# Substitutions in a minibinder against 7,8-dihydroneopterin aldolase

The target is 7,8-dihydroneopterin aldolase.

Target sequence: MTVFAPWADEPPLRCLFLNNMVLDAHIGVFPHEQGVTQRIRVSVAFGVLDRDDLEVGADDLSRTVSYEHVVLLVRRIVSEGHVRLVETLAERIAAGVLADARVRVVRIKIEKLDVFEEIESVGVEIERRAIPQD

Starting binder sequence: HLSPDERQVYQAFYGAGQDMVENGQVEELQALIDETQQPGNRRVAEMALEQLLEEAREEAARRQ

This is the structural model for those sequences.
């Protein structure tokens, strides 16, 4: 299993992730790709600052960024229409995840699963960081 | 000129926005920018949108 590289010289981050989310997407530049869907596989990892402001004994969702929100975000973005390149889709997901001020960094991997019979997948992986907060 | 951190946010919104602007989704891109909570990220995202709109205007002018 590939471990994401450590992020920045900042204090430790809490890493949340969704791995290998398979979706049908309208994607590609070739004529045979128009008007049909292809299987893609999306993995998202995102880091939030692991702050010292933890409340003792509190175990509730208000203390963390919800992975469910990111799942819904990915579904919405993938369903919005035809995208020519997987890179564009990755950037759209990155921008969406970075909308939450708690997110310091996000890494997106998107794979096309059905391009070549002998190759399990081809795709892109990007990493984007938020601007440090004052 | 953009710092390294600013360039990463810029690239995310510029990359996302090229497709969205081409497909007439400027309002959706603006909505994403408006939802971006961190002021620094939002400011840089707005710079990316402004650049994309300028490029679209220049492209339209070249096709006259």
């Amino acid at each position: 299993m590939t471990v994401f590289a450590p992020w920045a010289d900042e204090p430790p981050l809490r890493c949340l992730f969704l791995n290998n989310m398979v979706l049908d997407a309208h994607i590609g530049v070739f004529p045979h790709e128009q008007g049909v869907t292809q299987r893609i596989r999306v993995s998202v990892a995102f880091g939030v600052l692991d702050r010292d402001d933890l409340e003792v004994g509190a175990d509730d969702l208000s203390r963390t960024v919800s992975y469910e929100h990111v799942v819904l975000l990915v579904r919405r973005i993938v369903s919005e229409g035809h995208v020519r390149l997987v890179e564009t889709l990755a950037e759209r997901i990155a921008a969406g995840v970075l909308a939450d001020a708690r997110v310091r960094v996000v890494r997106i991997k998107i794979e096309k699963l059905d391009v070549f019979e002998e190759i399990e997948s081809v795709g892109v992986e990007i990493e984007r960081r938020a601007i440090p907060q004052d | 000129h953009l710092s390294p951190d600013e360039r990463q946010v810029y690239q995310a919104f510029y990359g996302a926005g090229q497709d969205m602007v081409e497909n007439g989704q400027v309002e959706e891109l603006q909505a994403l920018i408006d939802e971006t909570q961190q002021p620094g990220n939002r400011r840089v995202a707005e710079m990316a949108l402004e650049q994309l709109l300028e490029e679209a205007r220049e492209e339209a002018a070249r096709r006259q």

Nothing here is measured in a lab: all structures and changes in binding are computed predictions.

1. What happens when the binder takes M20->R/N23->Y/T36->S? Its M20 rests against target R92, N23 grazes target H82, and T36, in a loop, touches target A99. Predicted affinity is much lower, and the mutant cannot be placed reliably on the target. An arginine beside target R92 may be repelled, and serine lacks threonine's methyl group, but the three effects cannot be separated.

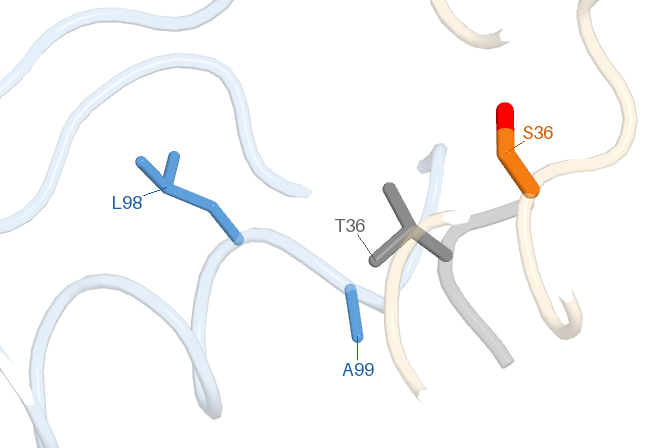
T36->S near target L98 and A99, with the mutant overlaid on the earlier pose, the old side chain in gray, the new one in orange and target residues in blue. Only one of the repeated predictions is pictured each time, with dashes for its possible hydrogen bonds; some don't hold up in repeat predictions, and the text doesn't count them.

2. How does N41->M fare? On binder helix 3, N41 touches target A130 and hydrogen-bonds to the backbone of target I131. The mutant is predicted to bind far worse. Its position on the target is uncertain, probably because methionine cannot donate the hydrogen bond that asparagine's amide provides.

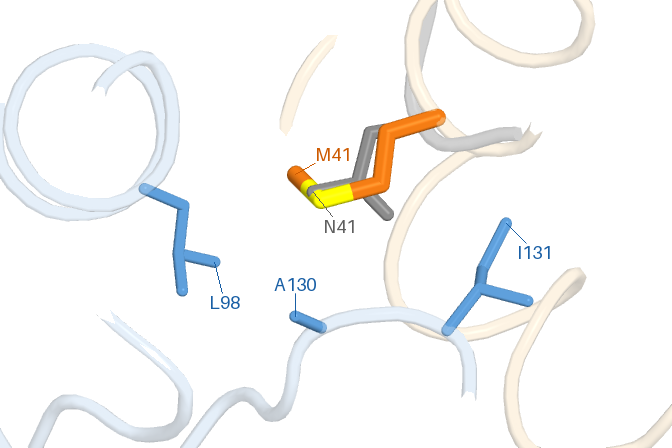
N41->M beside target L98, A130 and I131.

3. What does Q38->N do in the binder's loop? Q38 hydrogen-bonds to the backbone of target I131 and lies against target Q133. Predicted affinity is much higher, making this the best design so far. N38 keeps the same partners, so the contacts alone do not explain the gain. Being one methylene shorter, it may give up less freedom on binding.

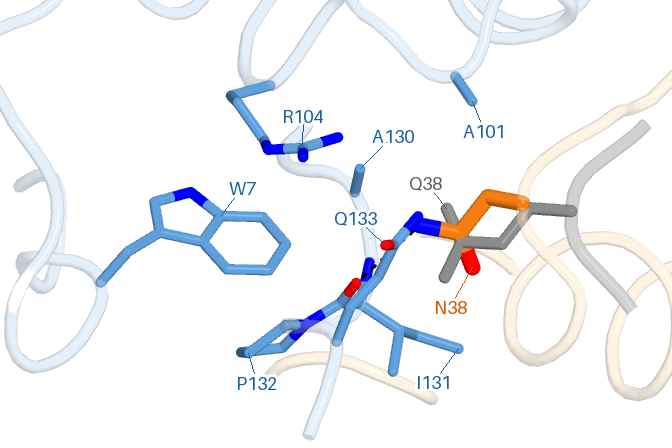
Q38->N among target residues including A101, I131, P132 and Q133.

4. With N38 carried forward, what comes of D5->T/Q8->S? Early in binder helix 1, D5 touches target I131 and P132, while Q8 hydrogen-bonds to the backbone of target R129. This mutant is predicted to bind better, and both substitutions are kept. S8 preserves the hydrogen bond, and T5 adds target R129 and A130 to the old contacts. The helix may sit more snugly here, though neither substitution can take the credit alone.

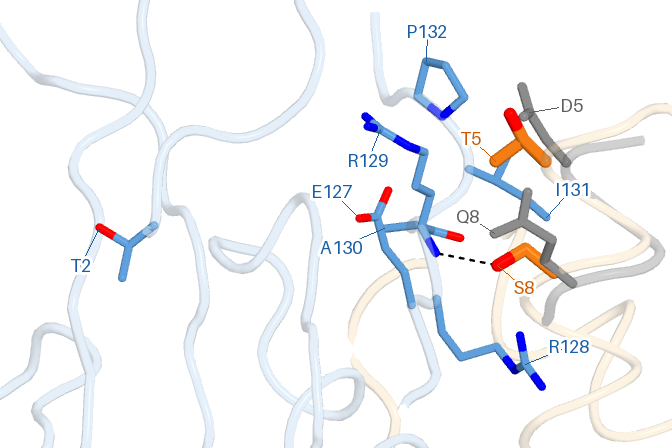
D5->T/Q8->S along the target stretch from E127 to P132.

5. Where does S8->Q/Q11->R/T36->V lead? Binder S8 bonds to the backbone of target R129, Q11 leans on target R128, and T36 meets target A99. The result is a far lower predicted affinity, with no dependable binding arrangement. Earlier designs accommodate Q8, so suspicion falls more on placing a positive charge beside target R128 or removing the hydroxyl of binder T36.

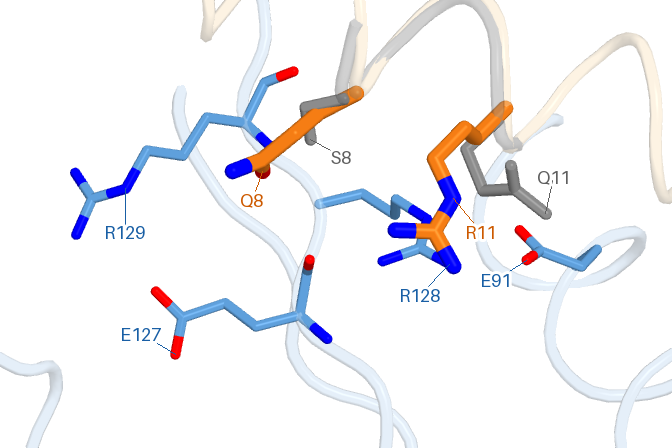
S8->Q/Q11->R near target E91, E127, R128 and R129.

6. What about G40->A/N41->I on binder helix 3? G40 only brushes target I131, whereas N41 bonds to that residue's backbone and touches target A130. Binding is predicted to be much worse, and no clear placement emerges. Like methionine, isoleucine removes the amide at position 41, which suggests a shared cause, although the alanine may also contribute.

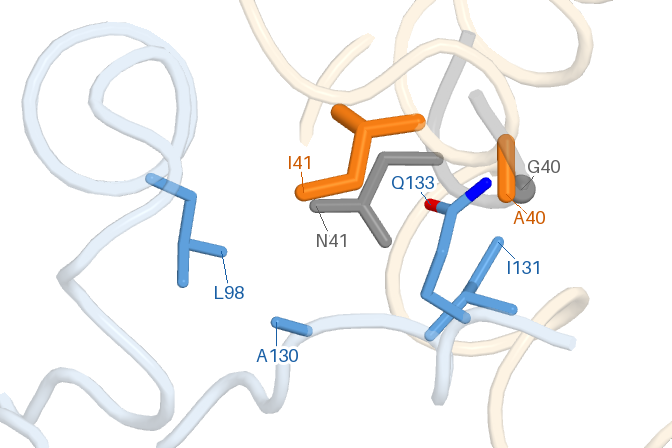
G40->A/N41->I with target L98, A130, I131 and Q133.

7. How does binder helix 1 respond to F13->Y/A16->Y/E22->I? F13 contacts target A95, A16 nestles against target E91 and R92, and E22 forms a salt bridge with target R84. Predicted affinity drops sharply. The complex is too uncertain to read new contacts from, but a tyrosine may not fit where alanine sits, and isoleucine cannot form a salt bridge.

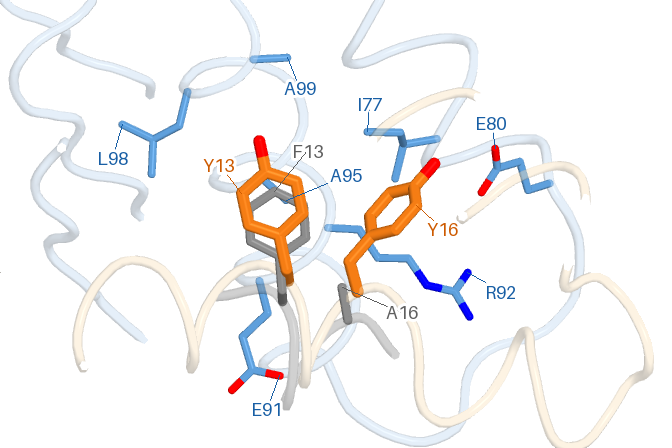
F13->Y/A16->Y near target residues including E91, R92 and A95.

8. And F13->Y by itself? This adds a hydroxyl to the binder ring that lies against target A95. The mutant is predicted to bind far worse than the best design so far. Y13 still touches target A95, and binder S8 gains a contact with target R128, so the contacts leave the loss unexplained.

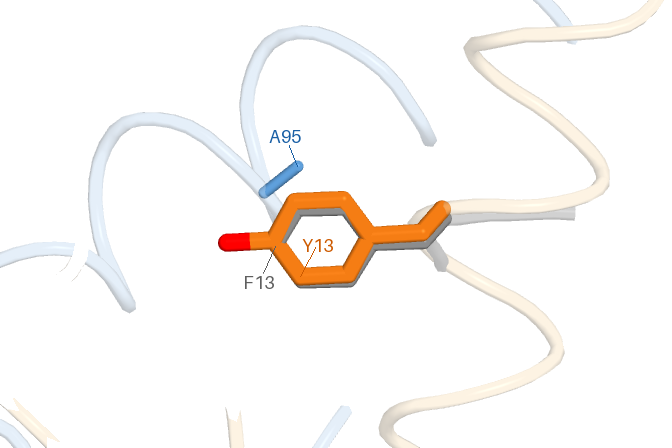
F13->Y next to target A95.

9. What is the effect of E6->Q/F13->P? On binder helix 1, E6 rests on target I131 and F13 on target A95. Predicted affinity is much lower, and where the mutant would sit is unresolved. Proline is a plausible cause, since it lacks the backbone NH that a helix relies on, but its effect is not isolated.

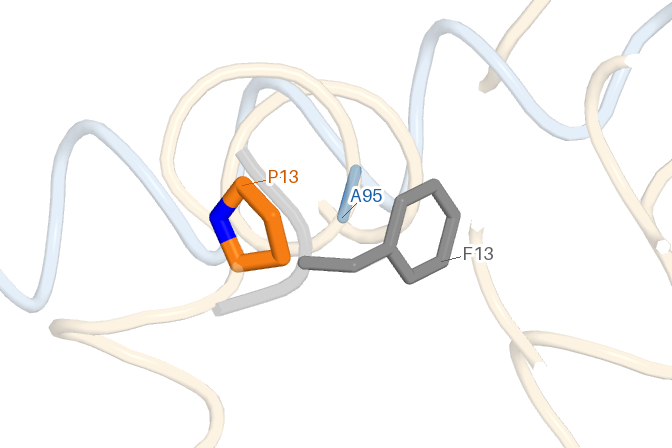
F13->P near target A95, with the mutant superimposed on the earlier pose.

10. What does L32->F change? L32, on binder helix 2, also lies against target A95. With phenylalanine there, the design is predicted to bind much worse. F32 loses that contact and only skims target R76 and I77, suggesting that the rigid ring does not fit the space leucine fills.

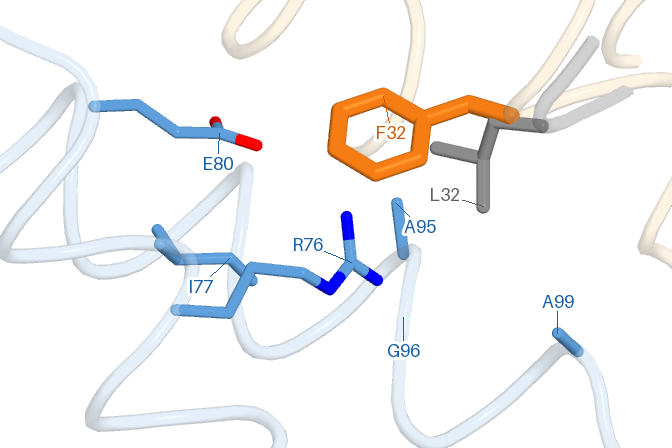
L32->F among target residues including R76, I77, A95 and A99.

11. How does Q37->D play out in the binder's loop? Q37 makes a backbone-to-backbone hydrogen bond with target A99, and it both touches target A101 and bonds to its backbone. Predicted affinity is about the same, and Q37 stays. D37 loses the bond to target A101 but keeps the other contacts, so the main chain may matter more here than the side chain.

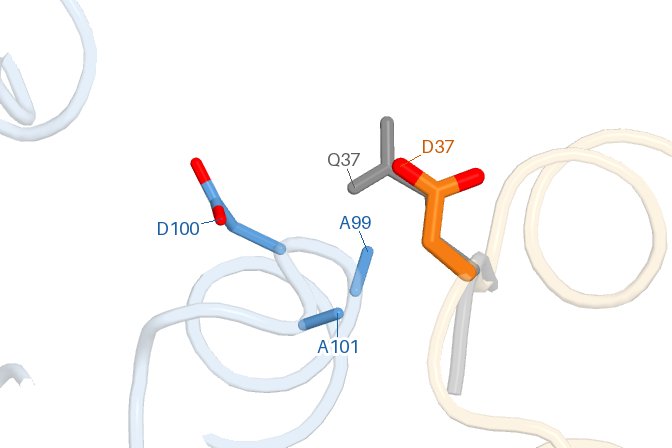
Q37->D beside target A99, D100 and A101.

12. What follows from G15->Q/E22->W on binder helix 1? G15 makes only glancing contact with target T88 and E91, and E22 pairs with the charge of target R84. Far worse binding is predicted. Q15 now lies against target E91, while W22 finds no lasting partner. Losing the salt bridge may be costly, or glutamine may crowd a spot that glycine leaves open.

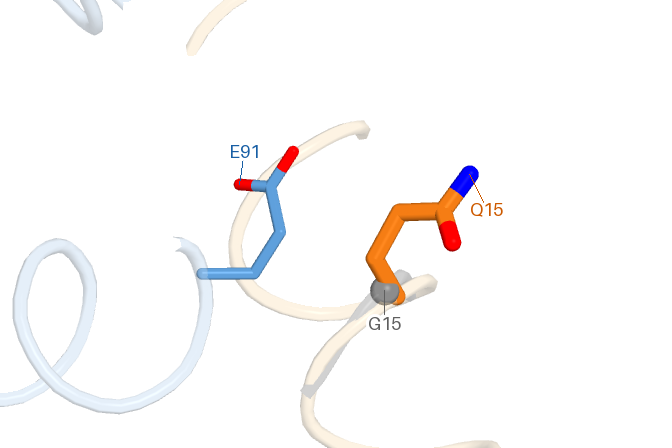
G15->Q next to target E91.

13. How do the larger side chains of V9->F/A12->V/V44->I fare? Binder V9 touches target A130 and I131, A12 touches target A95 and R128, and V44 meets target I131 from helix 3. Predicted affinity comes out much lower. F9 trades target A130 for L98, V12 adds target A94, and I44 keeps its partner, but binder L32 loses target A95. The combined bulk may wedge the surfaces apart.

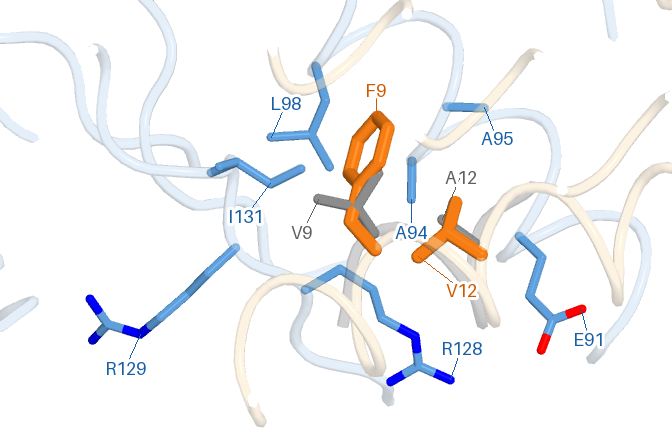
V9->F/A12->V near target residues including A94, A95, L98, R128 and I131.

14. What results from T5->D/Y10->F/F13->Y on binder helix 1? T5 lies along target R129 to P132, Y10 has no consistent target contact, and F13 touches target A95. Predicted affinity is higher, and all three substitutions carry forward. D5 forms salt bridges with target R104 and R129 and touches I131 and P132, though it sits near the like charge of target E10. F10 stays clear of the target, and Y13 still meets A95. Binder A16 gains a backbone hydrogen bond to target R92, while binder D19 eases away from target T88. The salt bridges may help, yet F13->Y alone is strongly unfavorable and mutant 4 improves while losing D5, so these substitutions probably depend on their neighbors.

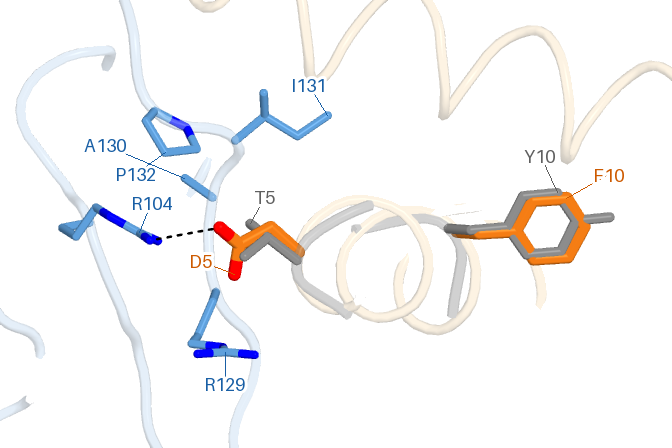
T5->D/Y10->F with target R104 and R129 to P132.

15. What does reversing a charge with E54->R do? E54, on binder helix 3, makes no persistent contact with the target. Predicted binding is essentially unchanged, and the substitution is not kept. R54 has no regular target partner either, which probably explains the indifference.

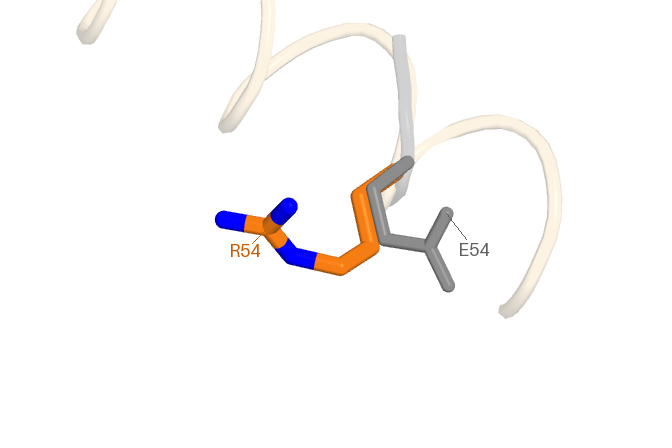
E54->R, with no target residue near enough to draw.

16. What happens with D19->L/M20->L on binder helix 1? D19 lightly brushes target R84, T88 and R92, and M20 lies against target R92. The mutant is predicted to bind much worse. L19 touches target V83 and T88, L20 keeps target R92, and binder A12 gains target A95. However, binder A16 loses its contact with target E91 and its hydrogen bond to R92. Removing a negative charge near these arginines may hurt, or the branched leucines may shift the helix.

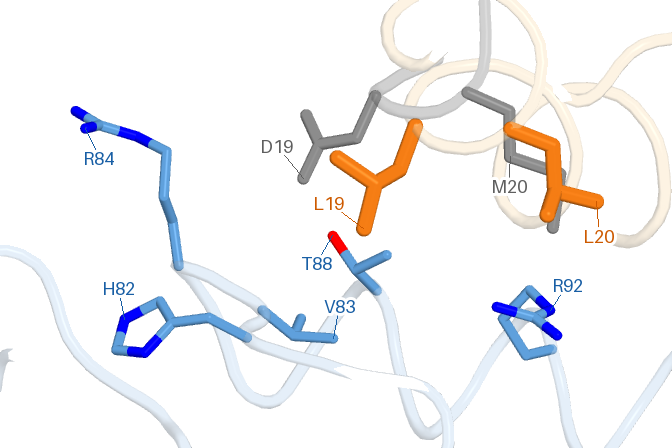
D19->L/M20->L near target H82, V83, R84, T88 and R92.

The best design overall is mutant 14, which differs from the start by Q8->S/Y10->F/F13->Y/Q38->N. Its predicted affinity is far higher than the starting binder's, and its interface is modelled with confidence.

Final binder sequence: HLSPDERSVFQAYYGAGQDMVENGQVEELQALIDETQNPGNRRVAEMALEQLLEEAREEAARRQ

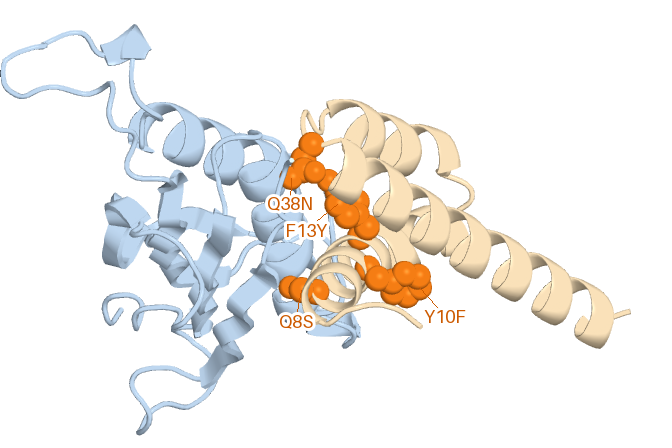
The final complex, with the target in pale blue, the binder in pale orange and the side chains that differ from the start as orange spheres.

The predictions favor a binder that meets this target's exposed backbone with short polar side chains: S8 for target R129, N38 for target I131, and N41 for target L98 and I131. The asparagines have the clearest support, since both positions are tested by single substitutions. Binder position 37 pairs with target A99 through its main chain and accepts glutamine or aspartate.

Around those bonds, the favored binder has compact side chains at V9, A12, A16 and V44, with leucine at 32 and an aromatic ring at 13 against target A95. Whether phenylalanine or tyrosine suits position 13 appears to depend on the surrounding sequence. Acidic residues meet the target's arginines: binder D5 pairs with R104 and R129, and binder E35 with R76.

The predictions argue against hydrophobic replacements for binder N41 and against phenylalanine at 32. With less certainty, because the substitutions come in groups, they also discourage extra bulk on the contact face of helix 1, proline within that helix, new arginines facing target R92 or R128, and the loss of acidic residues near target R84.